# Nanobody variants against the sporulation and cell division repeat protein

Target, the sporulation and cell division repeat protein from Enterobacterales: MEPPKPKVEAPPAPKPEPKPVVEEKAAPTGKAYVVQLGALKNADKVNEIVGKLRGAGYRVYTSPSTPVQGKITRILVGPDASKDKLKGSLGELKQLSGLSGVVMGYTPN

Starting nanobody, numbered sequentially along the chain: QVQLVETGGGLVQPGGSLRLSCTASGFTSSYDPMTWYRQAPGKQRELVAVINHNGRDTNYTDSVRGRFTISRDNTKNMVYLQMNSLKPEDTAVYYCNVGLNHSWGQGTQVTVSS

Here is the predicted structure of the unmutated complex.
């Protein structure tokens, strides 16, 4: 016989003191961010951009991992724990890629 | 498909240290960034640390900055997380990952008992 899992909740959460805001549980720590730099159908251009960004040391990722000519490939930079660090990179990313990126939240899984 | 194996977890007292290791196999690229995440019961999986392909660009979530160090050895296709000054709030299952891959290993349990 298996003991029941702790019911849906861990021990009582930190006292849920109401704050003026609706849901201040968004912990400032542990959040992840990415730059969505662009989406291109030109596989050679994607590979060129990725090469430049990797040469400059960026954590660059494509989706799908292998660009296919004529199909959308998204270029992303990250993940990173710091939204501000990614925002600070947008100028250099544009200089290297020709693309204006958008910083957005990333939820793993 | 990428296979991820995390090791090095255990039970440790507050203030103690652990070193986690991660081996990635299957499809991998030396250009993919590598990350450590953690998940405590009832919580979302959170980013802990990230490292770029050559190991020179790293970042950390604020709650571990200064205590944890991510590193990688590309000749062994491994990533590490050195965890010092451990606190009870660091208790979680730790996962590594490659790029933005959607497959996860089983993780390694870290328990910091008070």
């Amino acid at each position: 016989m298996e003991p029941p899992k702790p019911k849906v909740e861990a021990p009582p959460a930190p006292k849920p003191e109401p704050k003026p805001v609706v849901e201040e549980k968004a912990a400032p720590t542990g959040k992840a961010y990415v730059v969505q730099l662009g989406a291109l159908k030109n596989a050679d251009k994607v590979n060129e951009i990725v090469g430049k960004l990797r040469g400059a040391g960026y954590r660059v990722y494509t989706s799908p991992s292998t660009p296919v000519q004529g199909k959308i490939t998204r270029i992303l930079v990250g993940p990173d724990a710091s939204k501000d660090k990614l925002k600070g990179s947008l100028g250099e990313l544009k200089q290297l890629s020709g693309l204006s990126g958008v910083v957005m939240g990333y939820t793993p899984n | 498909q990428v296979q991820l194996v995390e090791t090095g977890g255990g039970l440790v007292q507050p203030g103690g240290s652990l070193r986690l290791s991660c081996t990635a196999s299957g499809f991998t690229s030396s250009y993919d960034p590598m990350t450590w995440y953690r998940q405590a019961p009832g919580k979302q999986r959170e980013l802990v640390a990230v490292i770029n392909h050559n190991g020179r660009d790293t970042n950390y979530t604020d709650s571990v900055r200064g205590r944890f160090t991510i590193s990688r050895d590309n000749t062994k296709n491994m990533v590490y997380l050195q965890m010092n000054s451990l606190k009870p709030e660091d208790t979680a299952v730790y996962y590594c990952n490659v790029g933005l891959n959607h497959s996860w290993g089983q993780g390694t349990q870290v328990t910091v008992s008070s």

All structures and outcomes here were predicted by a model, and none was tested at the bench.

1. The first mutant carried tryptophan in place of Ile51, in CDR2. It was predicted to bind far more weakly than the starting design, which remained the running best. Ile51 had only grazed target Arg59, and the mutant could not be placed reliably on the target. So small a contact hardly explained the loss; the bulky indole may have disturbed the nanobody's own packing.

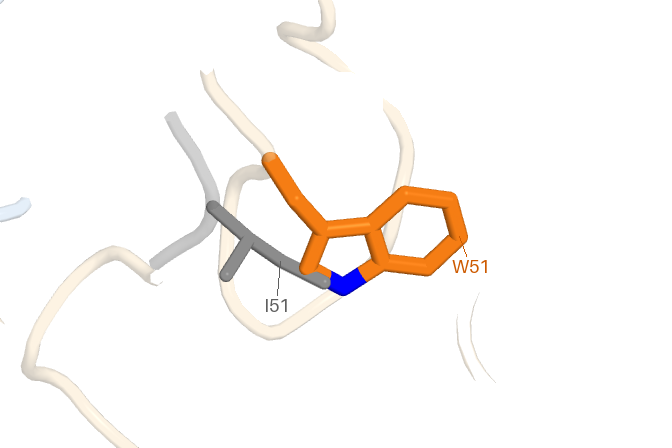
Tryptophan in place of Ile51, with the old side chain gray and the new one orange; target residues, blue in the close-ups, were too distant to draw here. Here and below, any dashes link polar atoms that lie close in one sampled model; some don't hold up in repeat predictions, and the text doesn't count them.

2. The mutant with phenylalanine in place of Leu100, in CDR3, was expected to bind far more avidly than the running best. Leucine had rested against target Tyr61, Pro79 and Tyr106. Phenylalanine kept those partners and also reached Val34, Leu76 and Gly78, suggesting that the larger, flat ring filled this hydrophobic patch more completely. The change was carried forward.

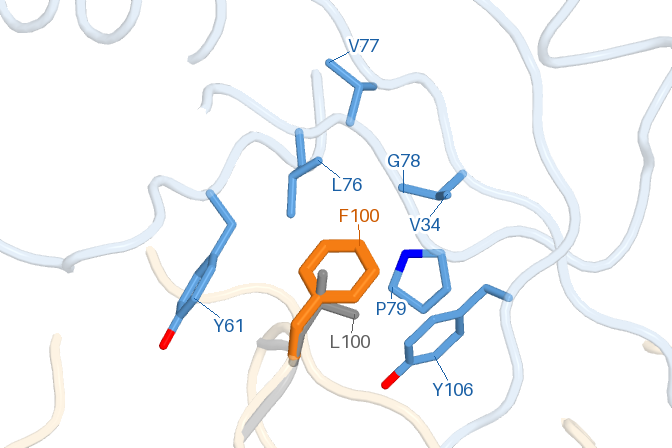
Phenylalanine in place of Leu100, with target Val34, Tyr61, Leu76, Pro79 and Tyr106.

3. Tyrosine in place of Asp57, in CDR2, likely made the binder much looser than the running best, and was dropped. Aspartate had formed salt bridges with target Arg59 and Lys85; tyrosine instead hydrogen-bonded to Asp80 and lay against Asp80 and Lys85. Binder Asn52 and His53 also lost packing contacts, so the cost probably combined lost charge pairing with a shifted loop.

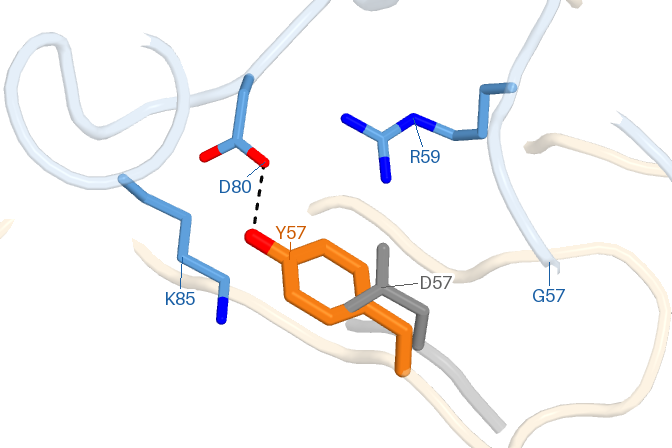
Tyrosine in place of Asp57, with target Gly57, Arg59, Asp80 and Lys85.

4. As a variant of the running best, the mutant with alanine in place of Thr35 (CDR1) and threonine in place of Asn52 (CDR2) was a far weaker binder in the model. Alanine gave up a marginal contact with target Pro79. Thr52 still touched target Arg59 but lacked asparagine's hydrogen bond to the Gly57 backbone, and binder His53 lost its packing against target Arg54 and Gly57. The blame could not be divided, and neither change was kept.

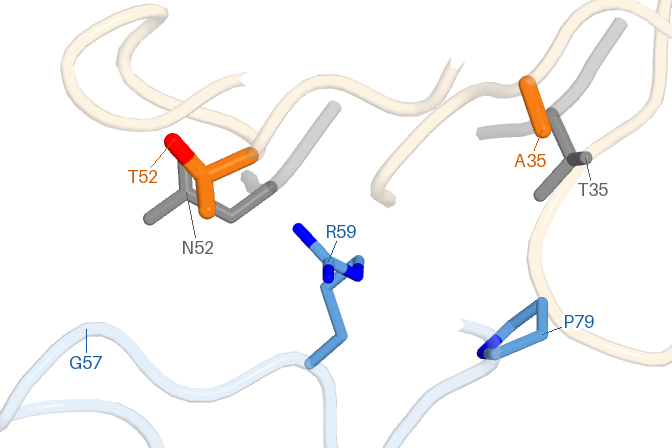
Alanine in place of Thr35 and threonine in place of Asn52, with target Gly57, Arg59 and Pro79.

5. Next came leucine in place of Tyr31, in CDR1, with tyrosine in place of Asp57. This mutant was predicted to bind more strongly than the running best and replaced it. Leu31 gave up a faint contact with target Arg54, while Tyr57 traded the salt bridges for a hydrogen bond to target Asp80 and packing against Arg59, Asp80 and Lys85. Binder Pro33 and Met34 gained backbone hydrogen bonds to target Tyr61 and Arg59, respectively. Only Leu31 distinguished this from the third mutant, so it presumably helped indirectly, letting CDR1 settle along the target strand.

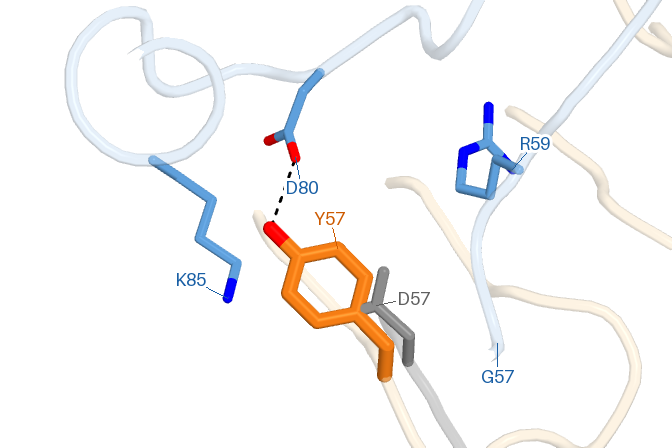
Tyrosine in place of Asp57, beside target Gly57, Arg59, Asp80 and Lys85.

6. The mutant with leucine in place of Tyr57 and serine in place of Gly99 (CDR3) was expected to bind far less avidly than the running best, and was set aside. Tyr57 had hydrogen-bonded to target Asp80, and the Gly99 backbone to target Tyr61. Leucine had no hydroxyl to offer and serine may have constrained the loop, but no dependable complex emerged to check either idea.

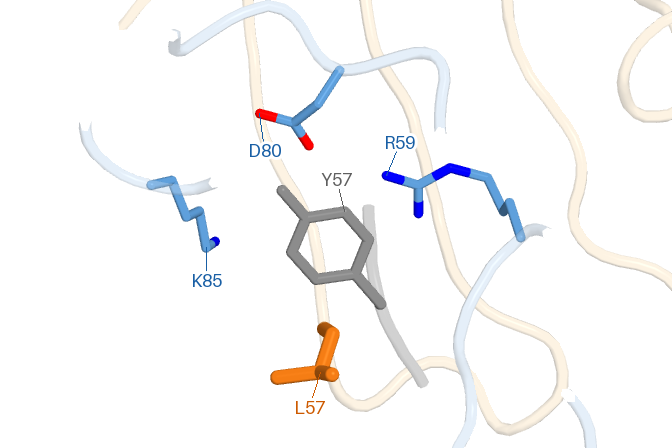
Leucine in place of Tyr57, with target Arg59, Asp80 and Lys85.

7. Serine in place of Asn59 (CDR2) and asparagine in place of Gly99 likely made the binder far looser than the running best, which stood. The changes put at risk the hydrogen bonds from Asn59 to target Asp80 and from the Gly99 backbone to target Tyr61. The mutant's binding geometry was too uncertain to say which mattered.

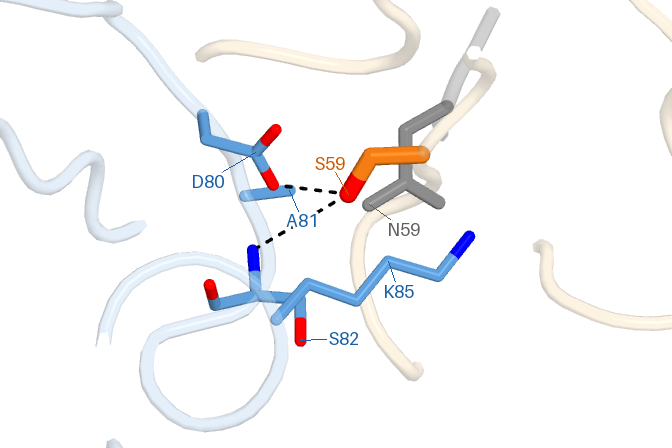
Serine in place of Asn59, with target Asp80, Ala81, Ser82 and Lys85.

8. With aspartate in place of Val50 (CDR2) and leucine in place of Phe100, the running best became a much weaker predicted binder, and both changes were discarded. Val50 had leaned on target Arg59. An aspartate might have paired with that arginine, but no trustworthy arrangement was found. The cost of burying a charge may have added to the loss of the ring at position 100.

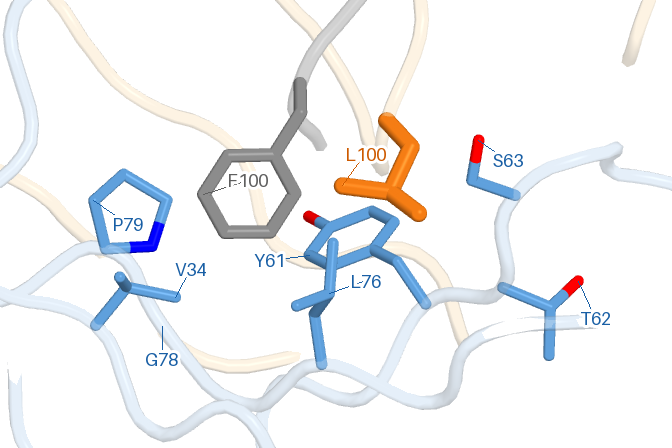
Leucine in place of Phe100, with the mutant laid onto the earlier design's pose, near target Val34, Tyr61, Leu76 and Pro79.

9. Histidine in place of Asn52 was evaluated with tyrosine in place of Phe100. This binder was computed to bind far more weakly than the running best, and was not kept. Its position on the target was unresolved. Histidine may have broken the hydrogen bond to the target Gly57 backbone, or the added hydroxyl may have suited the hydrophobic patch poorly.

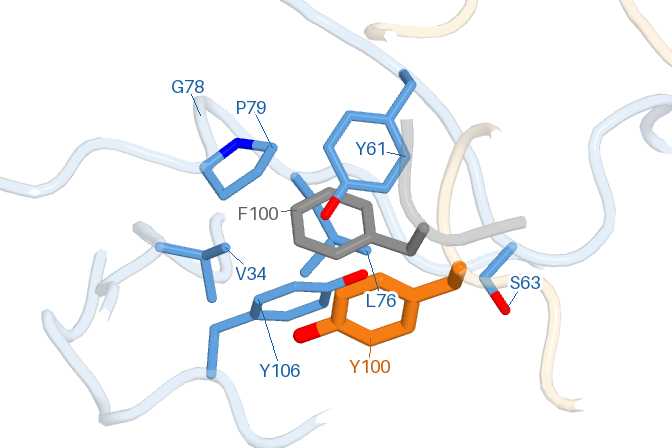
Tyrosine in place of Phe100, with target Val34, Tyr61, Leu76, Pro79 and Tyr106.

10. The mutant with aspartate in place of Ser29 (CDR1) and valine in place of Tyr57 was expected to bind much less avidly than the running best, and was dropped. Position 29 made no lasting contact either way. Valine only brushed target Gly57, apparently too short to reach Asp80 and Lys85. Binder Pro33 also lost its hold on target Tyr61, and binder Asn52 its packing against target Arg59.

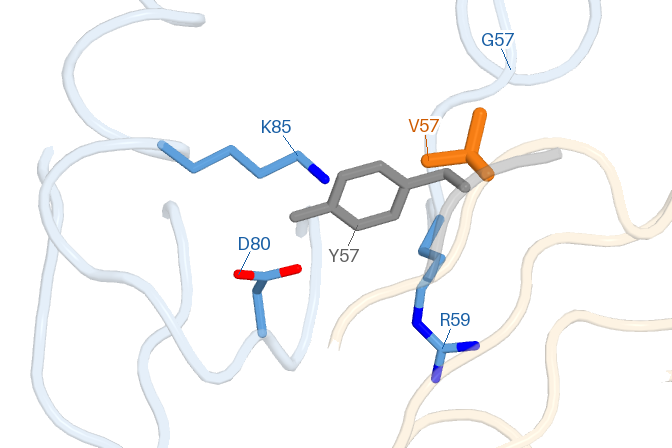
Valine in place of Tyr57, with target Gly57, Arg59, Asp80 and Lys85.

11. Glycine in place of Pro33 (CDR1) and serine in place of Asn101 (CDR3) likely made the binder tighter, and this mutant became the running best. Glycine retained the backbone hydrogen bond to target Tyr61 but shed proline's packing against Arg59 and Tyr61. Position 101 had no persistent contact before or after, and binder Gly99 lost its hydrogen bond to target Tyr61. The contacts did not explain the gain, and neither change was tried alone.

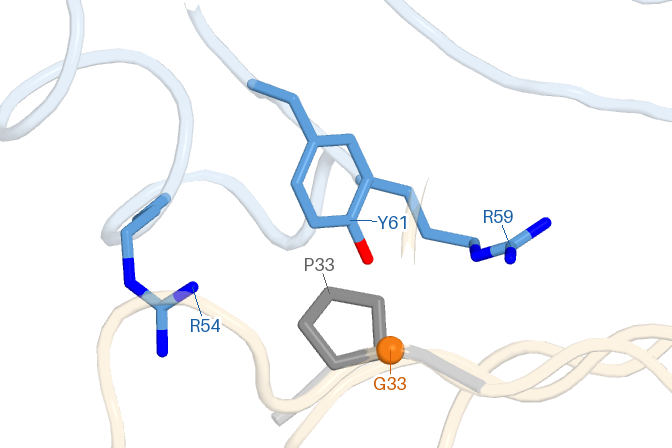
Glycine in place of Pro33, with target Arg54, Arg59 and Tyr61.

12. As a variant of the running best, the mutant with isoleucine in place of Gly33 and leucine in place of Asn59 was a far weaker modelled binder, and was rejected. It yielded no credible complex. Leucine could not supply asparagine's side-chain hydrogen bond to target Asp80, and branched isoleucine may have crowded the backbone's approach to target Tyr61.

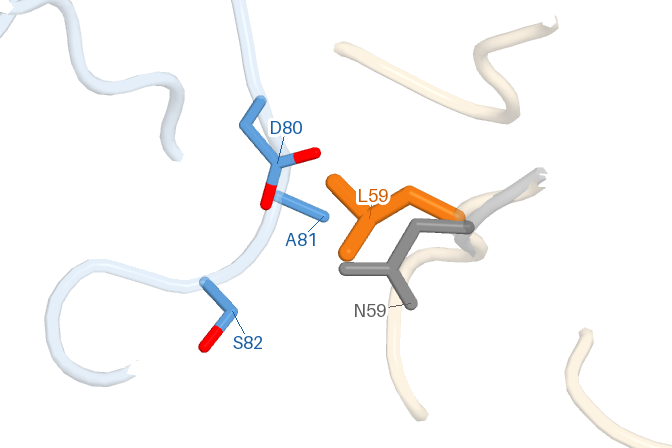
Leucine in place of Asn59, with the mutant laid onto the earlier design's pose, near target Asp80, Ala81 and Ser82.

13. Tyrosine in place of Gly99 was paired with histidine in place of Phe100. This binder was predicted to bind more weakly than the running best, which stayed. Where glycine had skimmed target Tyr61 and Pro79, tyrosine hydrogen-bonded to Arg54 and lay against Val60 and Tyr61. Histidine, however, retained only Tyr61 of the target's hydrophobic patch, a loss that probably outweighed the new contacts.

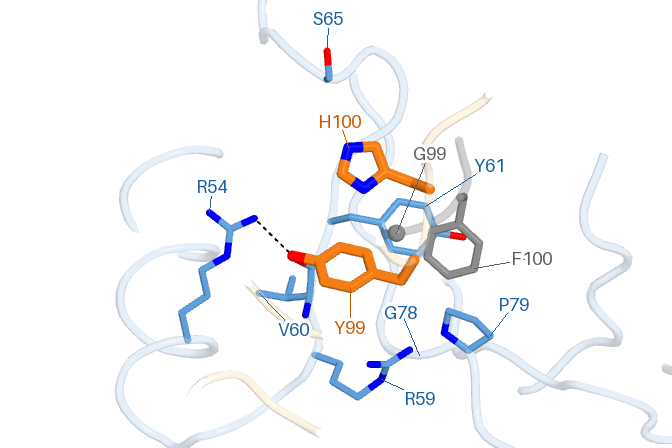
Tyrosine in place of Gly99 and histidine in place of Phe100, with target Arg54, Val60, Tyr61 and Pro79.

14. The mutant with aspartate in place of Ile51 and threonine in place of Phe100 was expected to bind far less avidly than the running best, and was discarded. Position 51 kept its backbone hydrogen bond to target Arg59, but threonine merely grazed target Tyr61 and Thr62. Vacating the hydrophobic patch was a plausible cause, though a charge at position 51 could also have unsettled the fold.

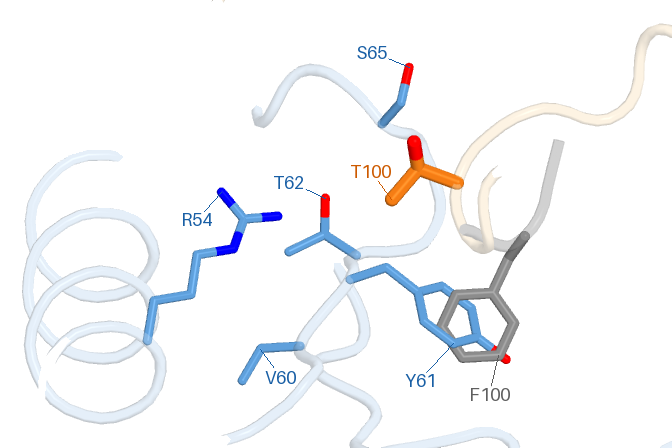
Threonine in place of Phe100, with the old binder laid onto the new pose, near target Val60, Tyr61 and Thr62.

15. Alanine in place of Thr35, now on its own, likely made the binder far looser than the running best, so threonine stayed. By this stage Thr35 hydrogen-bonded to target Arg59, which alanine scarcely reached. Binder Leu47 also lost contact with target Pro79, and binder Ser63 with target Thr29, suggesting that threonine helped seat the wider interface.

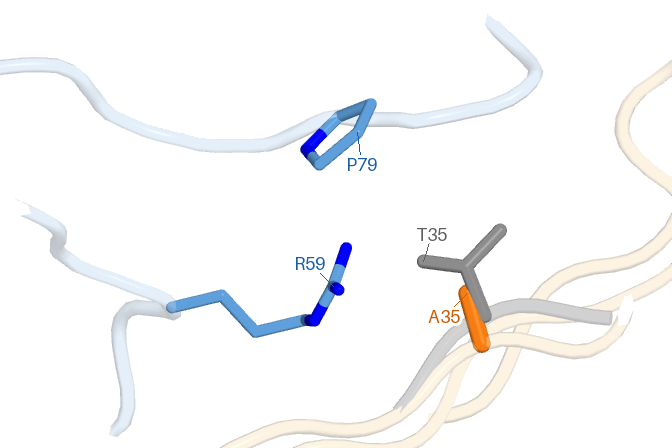
Alanine in place of Thr35, with target Arg59 and Pro79.

16. With leucine in place of Phe100 as its only change, the running best became a weaker predicted binder, and phenylalanine was retained. Leucine held target Leu76, Pro79 and Tyr106 but let go of Val34, Tyr61 and Gly78. This agreed with the second mutant: the patch seemed to reward the ring's size and shape as well as hydrophobicity.

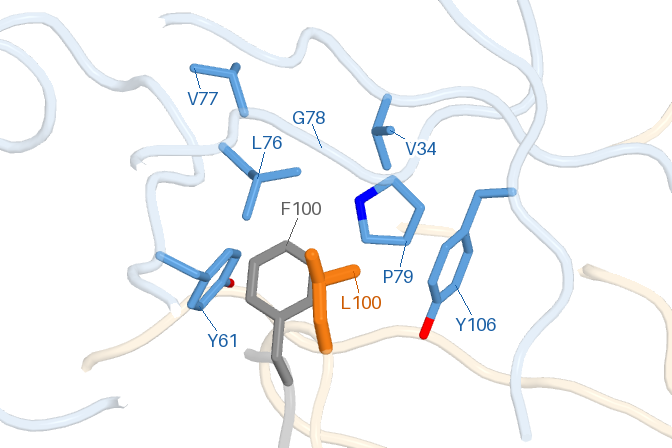
Leucine in place of Phe100, with target Val34, Tyr61, Leu76, Gly78, Pro79 and Tyr106.

17. Valine in place of Ser30, in CDR1, was evaluated next. This binder was computed to bind about as strongly as the running best, which was left unchanged. Neither residue engaged the target consistently, and a lost contact between binder Arg45 and target Pro108 carried no evident cost.

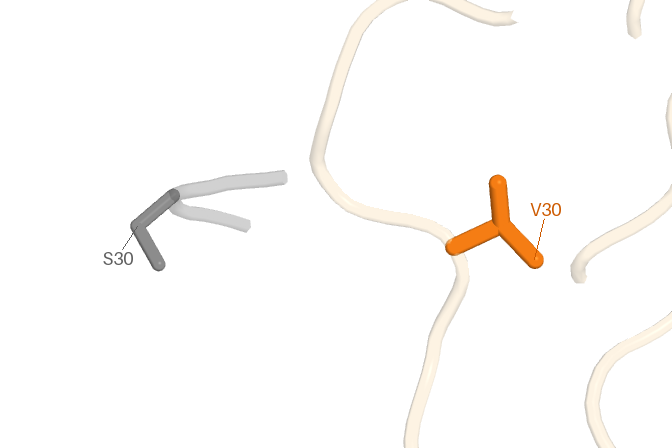
Valine in place of Ser30, with the old binder laid onto the new pose and no target residue near enough to draw.

18. The mutant with only leucine in place of Tyr57 was expected to bind less avidly than the running best, and was dropped. Leucine settled against target Gly57, giving up the hydrogen bond to Asp80 and the packing against Asp80 and Lys85. Binder Thr35 also lost its bond to target Arg59. Tyrosine's reach and polar tip probably both counted.

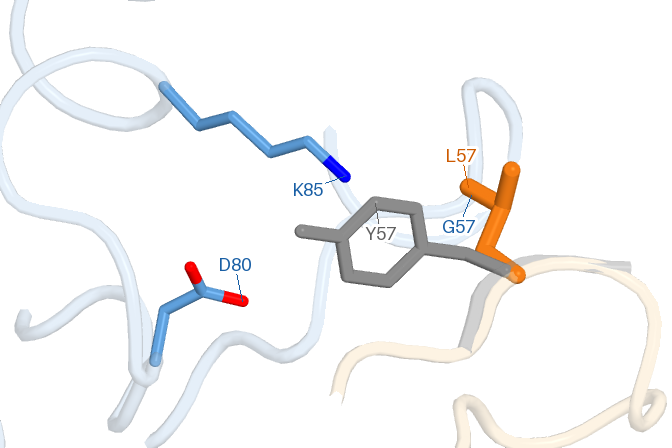
Leucine in place of Tyr57, with target Gly57, Asp80 and Lys85.

19. Threonine in place of Tyr57 and serine in place of Asn59 likely made the binder much looser than the running best, and neither was kept. Serine preserved a hydrogen bond to target Asp80, whereas threonine left Asp80 and Lys85 for a faint contact with target Gly57. Binder Thr58 gained a backbone hydrogen bond to target Lys85, but binder Thr61 and Ser63 lost bonds to target Gly30 and Thr29, respectively, suggesting that the disturbance spread to the framework.

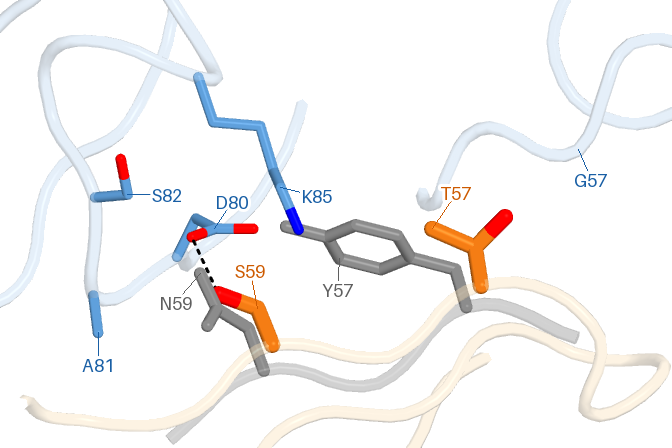
Threonine in place of Tyr57 and serine in place of Asn59, with target Gly57, Asp80 and Lys85.

The best design overall was the eleventh mutant, predicted to bind far more strongly than the start. It carried Leu31, Gly33, Tyr57, Phe100 and Ser101: QVQLVETGGGLVQPGGSLRLSCTASGFTSSLDGMTWYRQAPGKQRELVAVINHNGRYTNYTDSVRGRFTISRDNTKNMVYLQMNSLKPEDTAVYYCNVGFSHSWGQGTQVTVSS

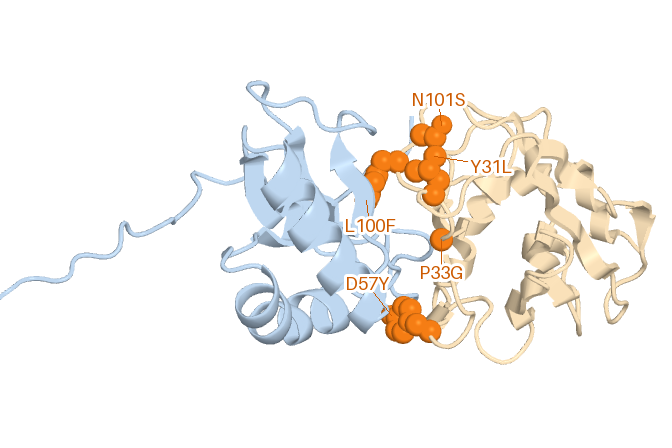
The whole final complex, with the target pale blue, the binder pale orange and the side chains that differ from the start as orange spheres.

The predictions most clearly favored phenylalanine at binder position 100, spanning target Val34, Tyr61, Leu76, Gly78, Pro79 and Tyr106. Leucine covered less, and more polar residues fared poorly, although always alongside another change. At binder position 57 they favored a side chain able to make polar contacts around target Arg59, Asp80 and Lys85. Aspartate beat tyrosine while binder Tyr31 was present; with Leu31, tyrosine worked well and beat leucine.

The favored binder also kept Thr35 hydrogen-bonded to target Arg59, Asn52 to the target Gly57 backbone and Asn59 to target Asp80, though only Thr35 was tested alone. Its backbone at Gly33 and Ile51 bonded to target Tyr61 and Arg59, respectively, and its Asp32 formed a salt bridge with target Arg54. The framework, never varied, contributed too: Leu47, Thr61 and Ser63 lay around target Thr29 and Gly30, and Tyr37 and Trp104 against target Pro108. The predictions argued against removing the binder's hydrogen-bonding side chains, against tryptophan at its position 51 and, less certainly, against aspartate at 50 or 51 or a bulky branched residue at 33.